# Reading a nanobody interface on methyltransferase H

Our target is ribosomal RNA large subunit methyltransferase H from Gemmatimonadota. The site we are looking at combines several helices with neighbouring loops.

Here is the target sequence: MKVAVGVIGRAKGAVGDAISEYETRTRRYFTFESAELKEVAYRGRGDAPRVRDEEGKRLLARVPAGCDIVALHETGKAWDSPKLAAYLSDLQVRASPGAAFLIGGAYGLSDEILSRATHLLSLGAFTLPHEVARLVLTEQLYRAGTILRGEPYHKGRE

And here is the starting binder, a nanobody of 122 residues: QVQLQESGGGLVQPGGSLRLSCAASGFTFEPKVLYWVRQAPGEGREWVSVIIVFLNILYYADSVKGRFTIARDNVKNTLYLLMDSLKSDDTAVYYCAALVMDPETDARSQHWGQGTQVTVSS

Co-folded model of the target and the binder:
């Protein structure tokens, strides 16, 4: 079972380092991959729909065949760590190809992604910056892995 | 029982300064993320500034970099947003928010205040 994260933009500095650490930890529990897709240049007022659509195509091209699409969106369901773990466990039990978690850029996810998503997932009541959302998601995937194996969760960087 | 209460909003002229406060109570566990969000009339919500508490990282939206400062006073359990060089497009209701995780039960909870109005008008 594959766990994929597709995101618009690149994480840098301390946030990028933290994401890398949690991605390394997550790989102990899942076949995990992440992809940073290039932002589409915004050309001015009224261009947001075009940017969303083009970025959406980039994200969808990286979704592995047969995977669920889990779109991160503020209107989505607020899953706690046990719920995320239960979802991933169900995919394993059903021999699903996996899940792709998609994070949009500054202008959000395309309508195509939102309509095709198996689930909409919220990480909070307000939209987080996409690098922070990626960090929180990756940390939550690690925690879900520890729940599934009954292992202790290690706080912070170690 | 986590409660967040914003204060310090008001009317200010362009170029002015304000300090917003968010008094926090009822935390059993250290929050993972603390942040400020704003919403202008007829607009969607826009994040402003974030503290990634468990990594001690500060993060700012490009629109406020160099003008706003997020800070935390752990003794008073208070989050601050220091706003300098205010512009008319900073006019919004400002909310503080917290993402908390209980390390023993893995329960995740999010909490947010009722907001405080900031109006920048000449």

Numbering runs sequentially along each chain, without an antibody scheme. On the target, keep in view the loop from S122 to P129, the following helix from E131 to I147, and the patches around Y22 and P82. Every structure and binding outcome here is computed, and nothing has been measured.

## 1. Q110->G

Carrying Q110->G in CDR3, the binder is predicted to bind far more strongly than the start. Glutamine lies against target G124 and A125 and hydrogen-bonds to the A125 backbone. Glycine instead bonds to G124, backbone to backbone. Elsewhere, binder Y35, V37 and L99 gain contacts along that target loop, while I57 and P103 give some up. Removing the side chain probably lets the backbones settle together. We keep this change.

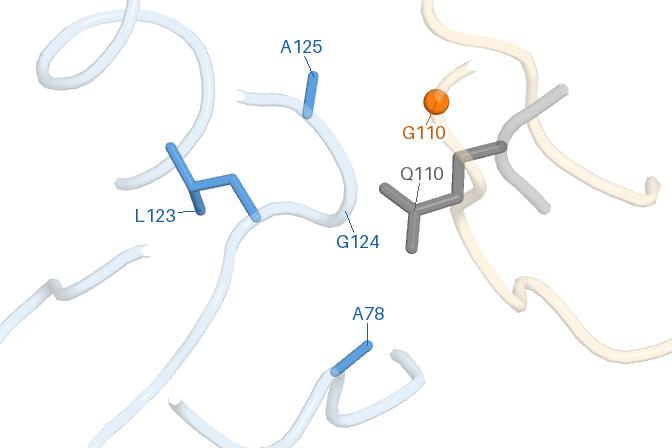
Q110->G beside target G124 and A125, with the old side chain in gray, the new in orange and target residues in blue. These views use one predicted model apiece and draw its polar contacts as dashes; the description keeps to bonds found in a majority of the models.

## 2. D106->L

Against the best design so far, the D106->L variant wins on predicted affinity. Both CDR3 side chains rest on target S81 and P82, but leucine gives up the salt bridge to target R143. Perhaps a nonpolar group suits the proline, and sheltering a charge from water costs more than the bridge repays. Leucine stays.

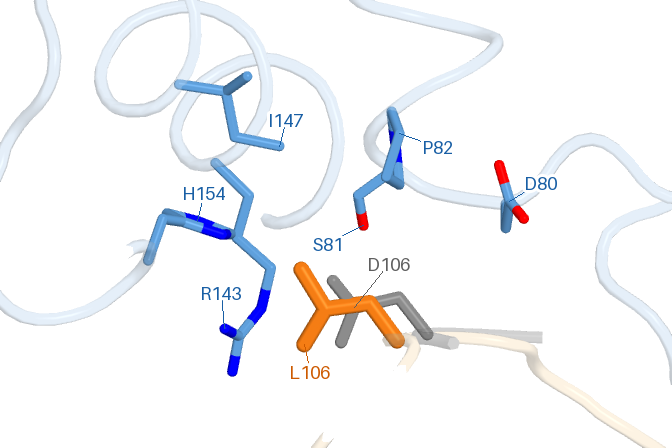
D106->L with target S81, P82 and R143.

## 3. T105->N

The bottom line on T105->N is poorer predicted binding. Either residue at this CDR3 position only grazes target D80 and P82. Nearby, however, binder L106 loses target S81, and binder R108 stops leaning on target L123, so the cost may be indirect, through loop shape. We keep threonine.

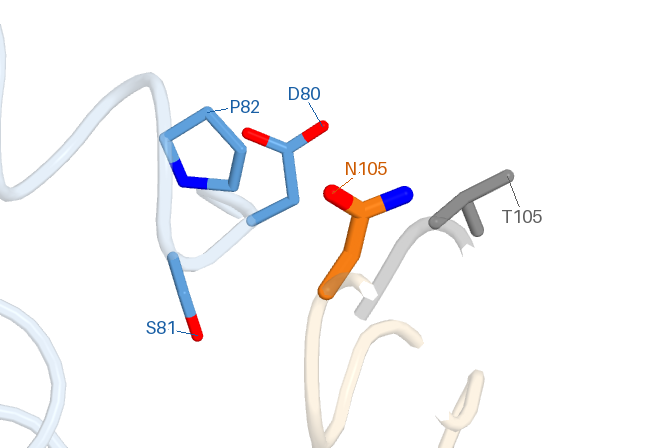
T105->N near target D80, S81 and P82.

## 4. Y35->M

For Y35->M in CDR1, computed affinity goes down. Tyrosine touches target L128 and hydrogen-bonds to the backbone of target F126. Methionine lies against F126 but has no hydroxyl to offer, and binder V37 and W47 both lose target T127. The grip on this loop seems to loosen, and tyrosine stays.

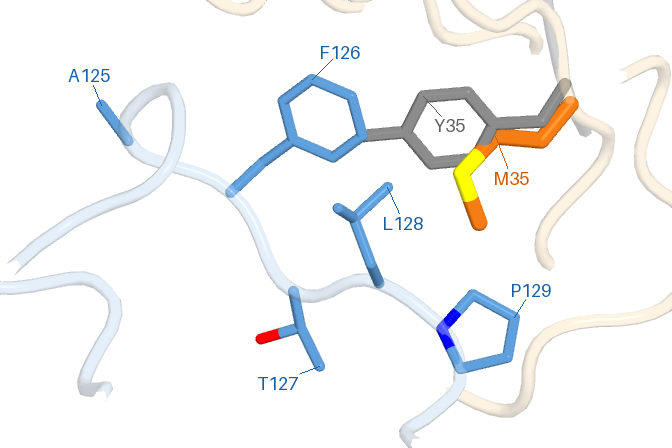
Y35->M along the target loop from A125 to P129.

## 5. I57->R

With I57->R in CDR2, we expect a far weaker binder than the best design so far. Both residues touch target A14, so the contacts hardly explain a loss this large. One possibility is that a charge is unwelcome beside nonpolar target A14 and V15. We retain isoleucine.

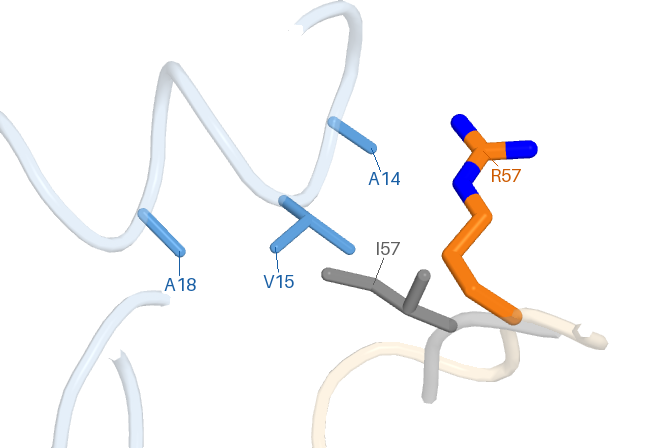
I57->R beside target A14, V15 and A18.

## 6. A107->L

Against the best design so far, A107->L loses heavily on predicted affinity. This CDR3 alanine just brushes target D80, whereas leucine presses a greasy group against that acidic residue. The backbone bond from binder G110 to target G124 also disappears, as does the packing of binder R108 against target Q140. The extra bulk probably displaces CDR3, and we keep alanine.

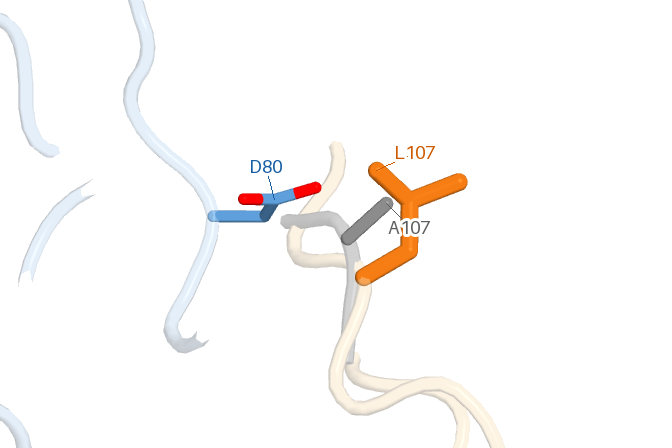
A107->L next to target D80.

## 7. G110->N

The verdict on G110->N is much poorer modelled binding. Asparagine contacts target G124 and A125, but glycine's backbone bond to G124 is gone. Recall that glutamine lacks that bond too. Together they suggest that a side chain here obstructs a close approach, so we stay with glycine.

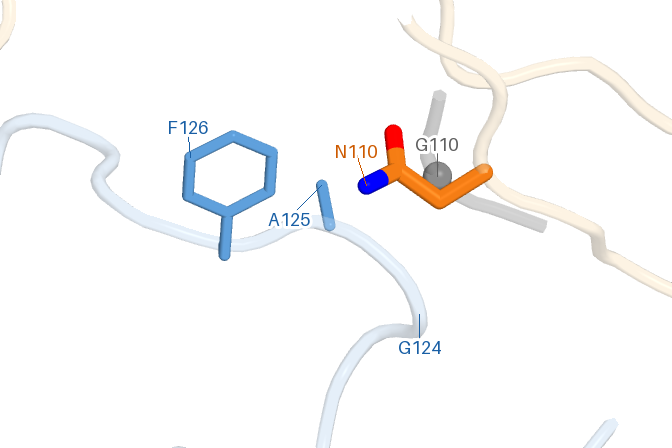
G110->N with target G124, A125 and F126.

## 8. L99->W

For L99->W in CDR3, predicted affinity drops sharply. Leucine fits against target G124, A125 and V136. Tryptophan keeps the latter two and adds a hydrogen bond to the target L123 backbone, but binder K32 loses its salt bridge to target E139. The large ring may force its surroundings to adjust. Leucine remains.

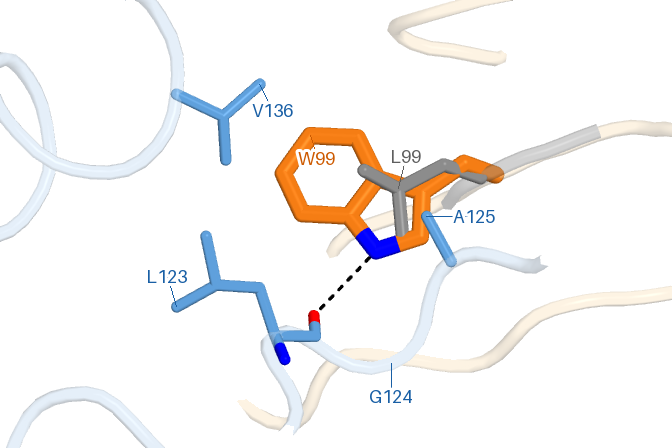
L99->W among target L123, G124, A125 and V136.

## 9. F54->M

Carrying F54->M in CDR2, the binder is predicted to be weaker than the best design so far. Phenylalanine sits against target Y22 and L135, which methionine only skims, and binder I52 and L55 lose contacts as well. A flat, rigid ring probably fills this surface better than a flexible chain. We keep the ring.

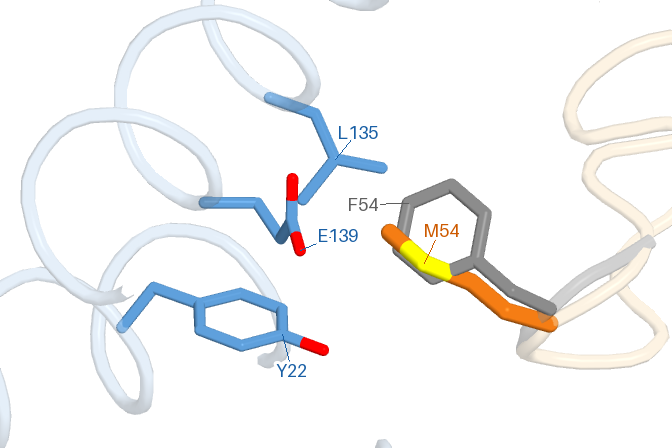
F54->M facing target Y22, L135 and E139.

## 10. L99->V

Set against the best design so far, L99->V loses by a wide margin on computed affinity. Valine gives up leucine's packing with target G124, A125 and V136, and scarcely reaches target L123 and A125. A new salt bridge from binder E30 to target K155 does not compensate. With tryptophan apparently too large and valine too short, leucine stays.

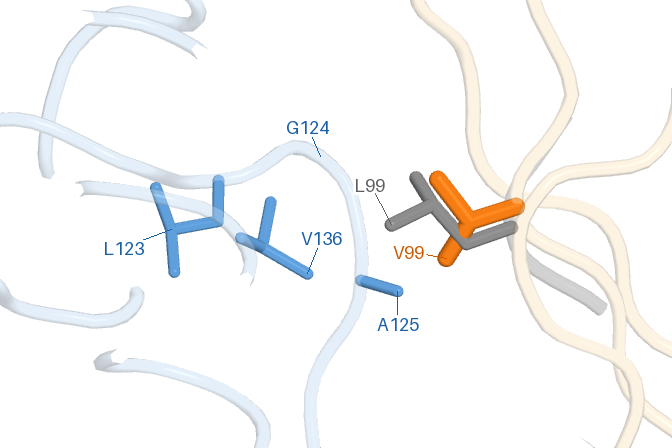
L99->V with target L123, G124, A125 and V136.

## 11. L55->V

The bottom line on L55->V in CDR2 is improved predicted binding. Leucine touches target Y22 and L135; valine keeps Y22 and trades L135 for target A18 and R157. Binder F54 now also reaches target V136 and E139, and binder V33 meets target V132. The shorter side chain may let its neighbours nestle closer to the helix. We carry valine forward.

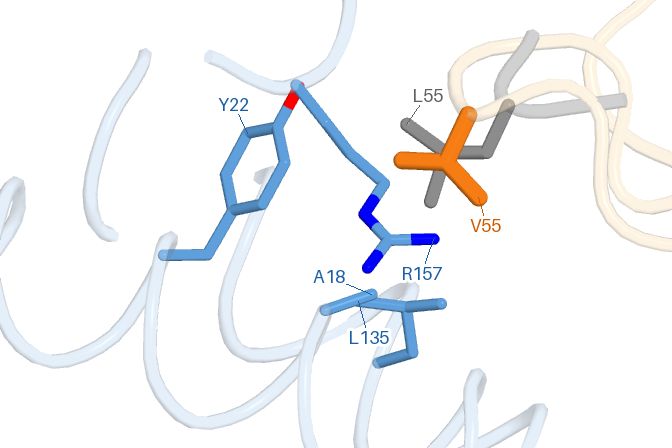
L55->V among target A18, Y22, L135 and R157.

## 12. Y35->R

With Y35->R, computed affinity falls steeply. Arginine preserves both the hydrogen bond to target F126 and the contact with target L128, and adds target A125. Yet binder V33 and L99 lose target V132 and V136, respectively. The hydrogen bond alone seems insufficient, and a charge in these nonpolar surroundings is probably costly. Tyrosine stays.

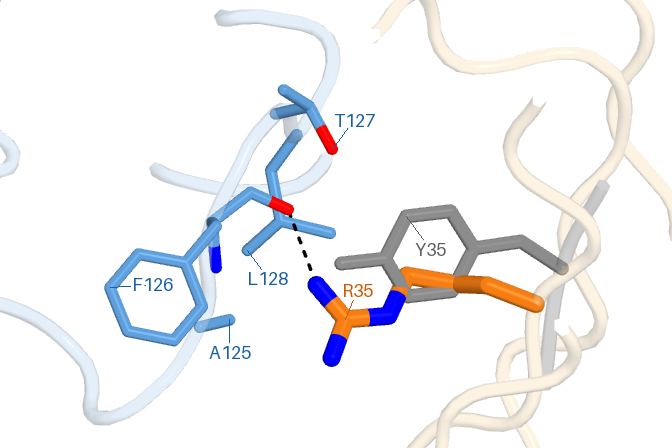
Y35->R beside target A125, F126 and L128.

## 13. E30->D

Carrying E30->D in CDR1, the binder is expected to bind about as well as the best design so far. The shorter aspartate loses the salt bridge to target K155 and finds no lasting partner. That suggests this bridge contributes little. We continue with glutamate.

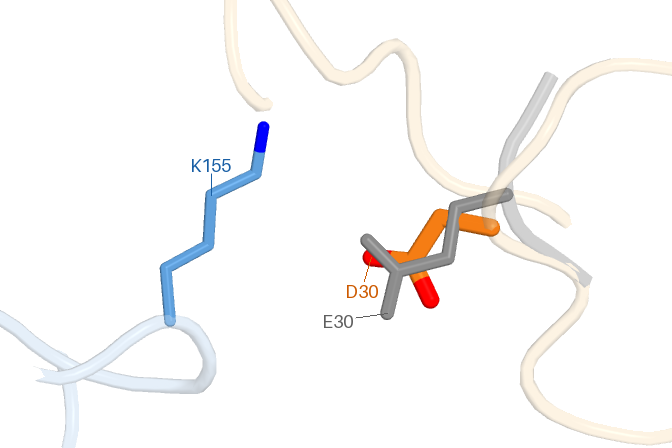
E30->D near target K155.

## 14. Y35->N

Against the best design so far, Y35->N loses badly on predicted affinity. Asparagine touches target F126, but its hydrogen bond goes to the T127 backbone instead, and the contact with target L128 is lost. Binder L99 also leaves target G124 and A125. A small polar group apparently cannot replace tyrosine's combination of ring, reach and hydroxyl, so we keep tyrosine.

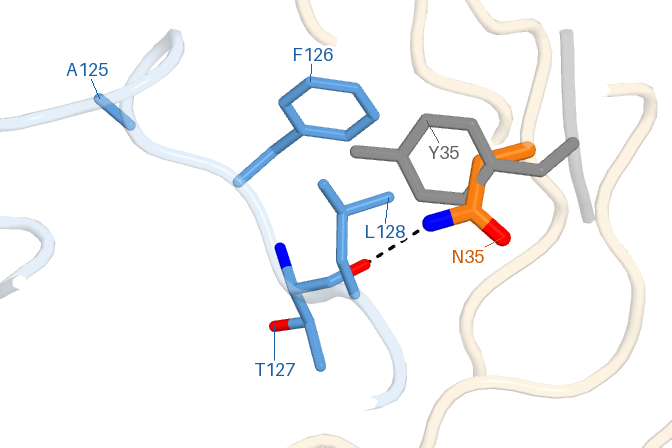
Y35->N with target F126, T127 and L128.

## 15. I52->L

For I52->L in CDR2, the upshot is poorer modelled binding. Isoleucine spans target V132 and L135, while leucine holds only V132. Since the two are equal in size, the position of the branch probably matters. Isoleucine remains.

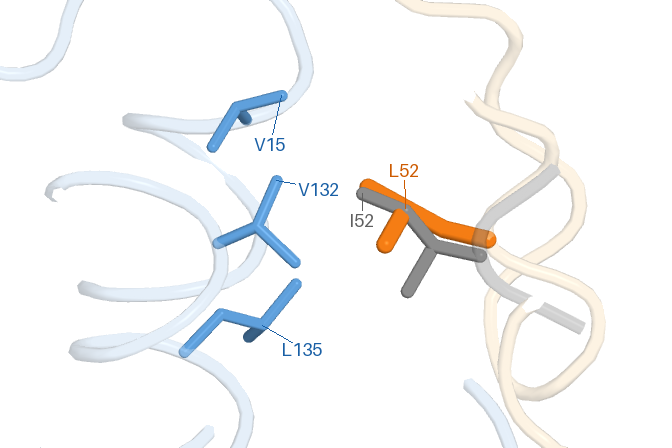
I52->L facing target V132 and L135.

## 16. V50->F

With V50->F in CDR2, predicted affinity is sharply down. Valine rests on target P129, and phenylalanine reaches target V132 as well. But the binder shifts on the target: its Y35 loses the bond to target F126, and its V37 loses target T127. The ring seems to act as a wedge. We keep valine.

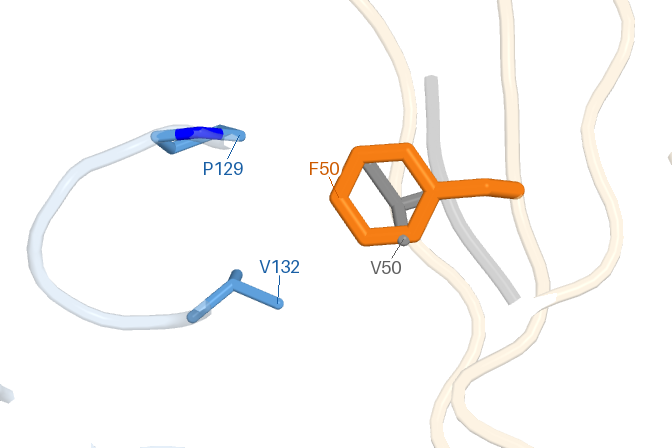
V50->F beside target P129 and V132.

## 17. V55->N

Carrying V55->N, the binder is predicted to be far weaker than the best design so far. Valine fits against target A18, Y22 and R157, whereas asparagine makes only glancing contact with target A18, Y22 and L135. Taken with leucine, this suggests the position needs something both compact and nonpolar. Valine stays.

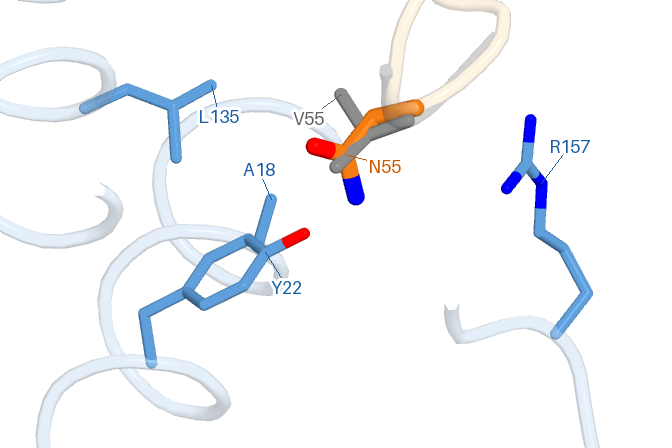
V55->N among target A18, Y22, L135 and R157.

## 18. S109->V

Against the best design so far, S109->V ties on predicted affinity. Both residues at this CDR3 position merely brush target G124, which may explain the tolerance. Binder V33 loses target V132 without evident cost. We leave serine in place.

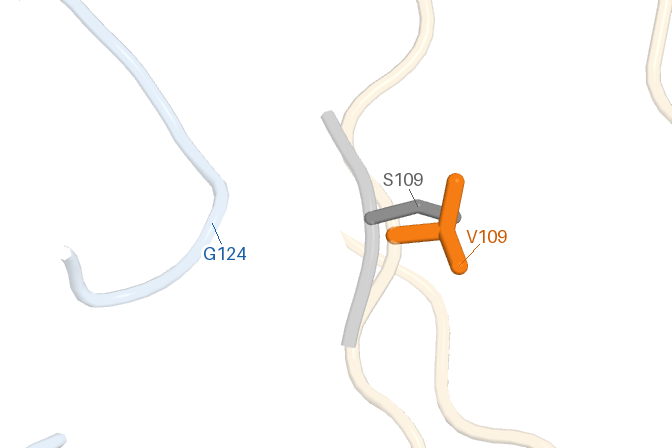
S109->V next to target G124.

## What this target wants

The best design overall carries Q110->G, D106->L and L55->V. It is predicted to bind far more strongly than the start, and its interface is modelled with confidence.

Here is its sequence: QVQLQESGGGLVQPGGSLRLSCAASGFTFEPKVLYWVRQAPGEGREWVSVIIVFVNILYYADSVKGRFTIARDNVKNTLYLLMDSLKSDDTAVYYCAALVMDPETLARSGHWGQGTQVTVSS

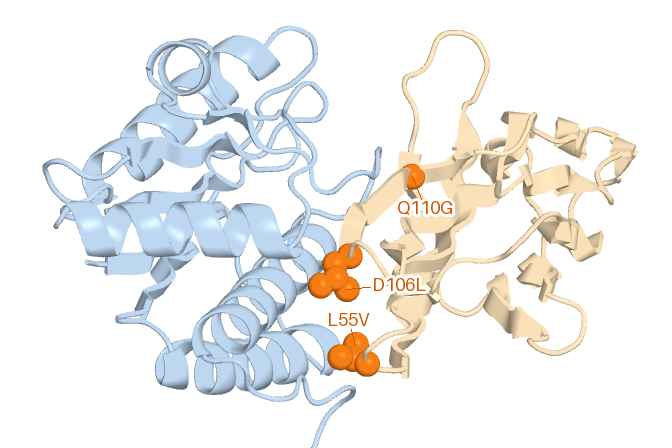
The whole final complex, with the target pale blue, the binder pale orange and the side chains that differ from the start as orange spheres.

So what do the predictions favor? Along the target loop from G124 to P129, they favor a close fit. On the binder, that means glycine at 110 for a backbone hydrogen bond, tyrosine at 35 for packing and bonding together, a mid-sized leucine at 99 and a small valine at 50. Binder V37, W47 and W112 also line this loop, though no variant tests them.

Against the target helices, they favor carefully shaped nonpolar residues in CDR2: isoleucine at 52 and 57, phenylalanine at 54 and valine at 55. Near target D80 to P82, they prefer threonine at binder 105, leucine at 106 and alanine at 107. Binder K32, Y59 and R108 supply polar contacts whose worth is untested, while positions 30 and 109 tolerate the changes tried.

Finally, the predictions argue against bulk at binder 50, 99, 107 and 110, a shortened side chain at 99, arginine at 35 or 57, and asparagine at 35 or 55. At this site, an added contact seems to be worth little if it unsettles the fit around it.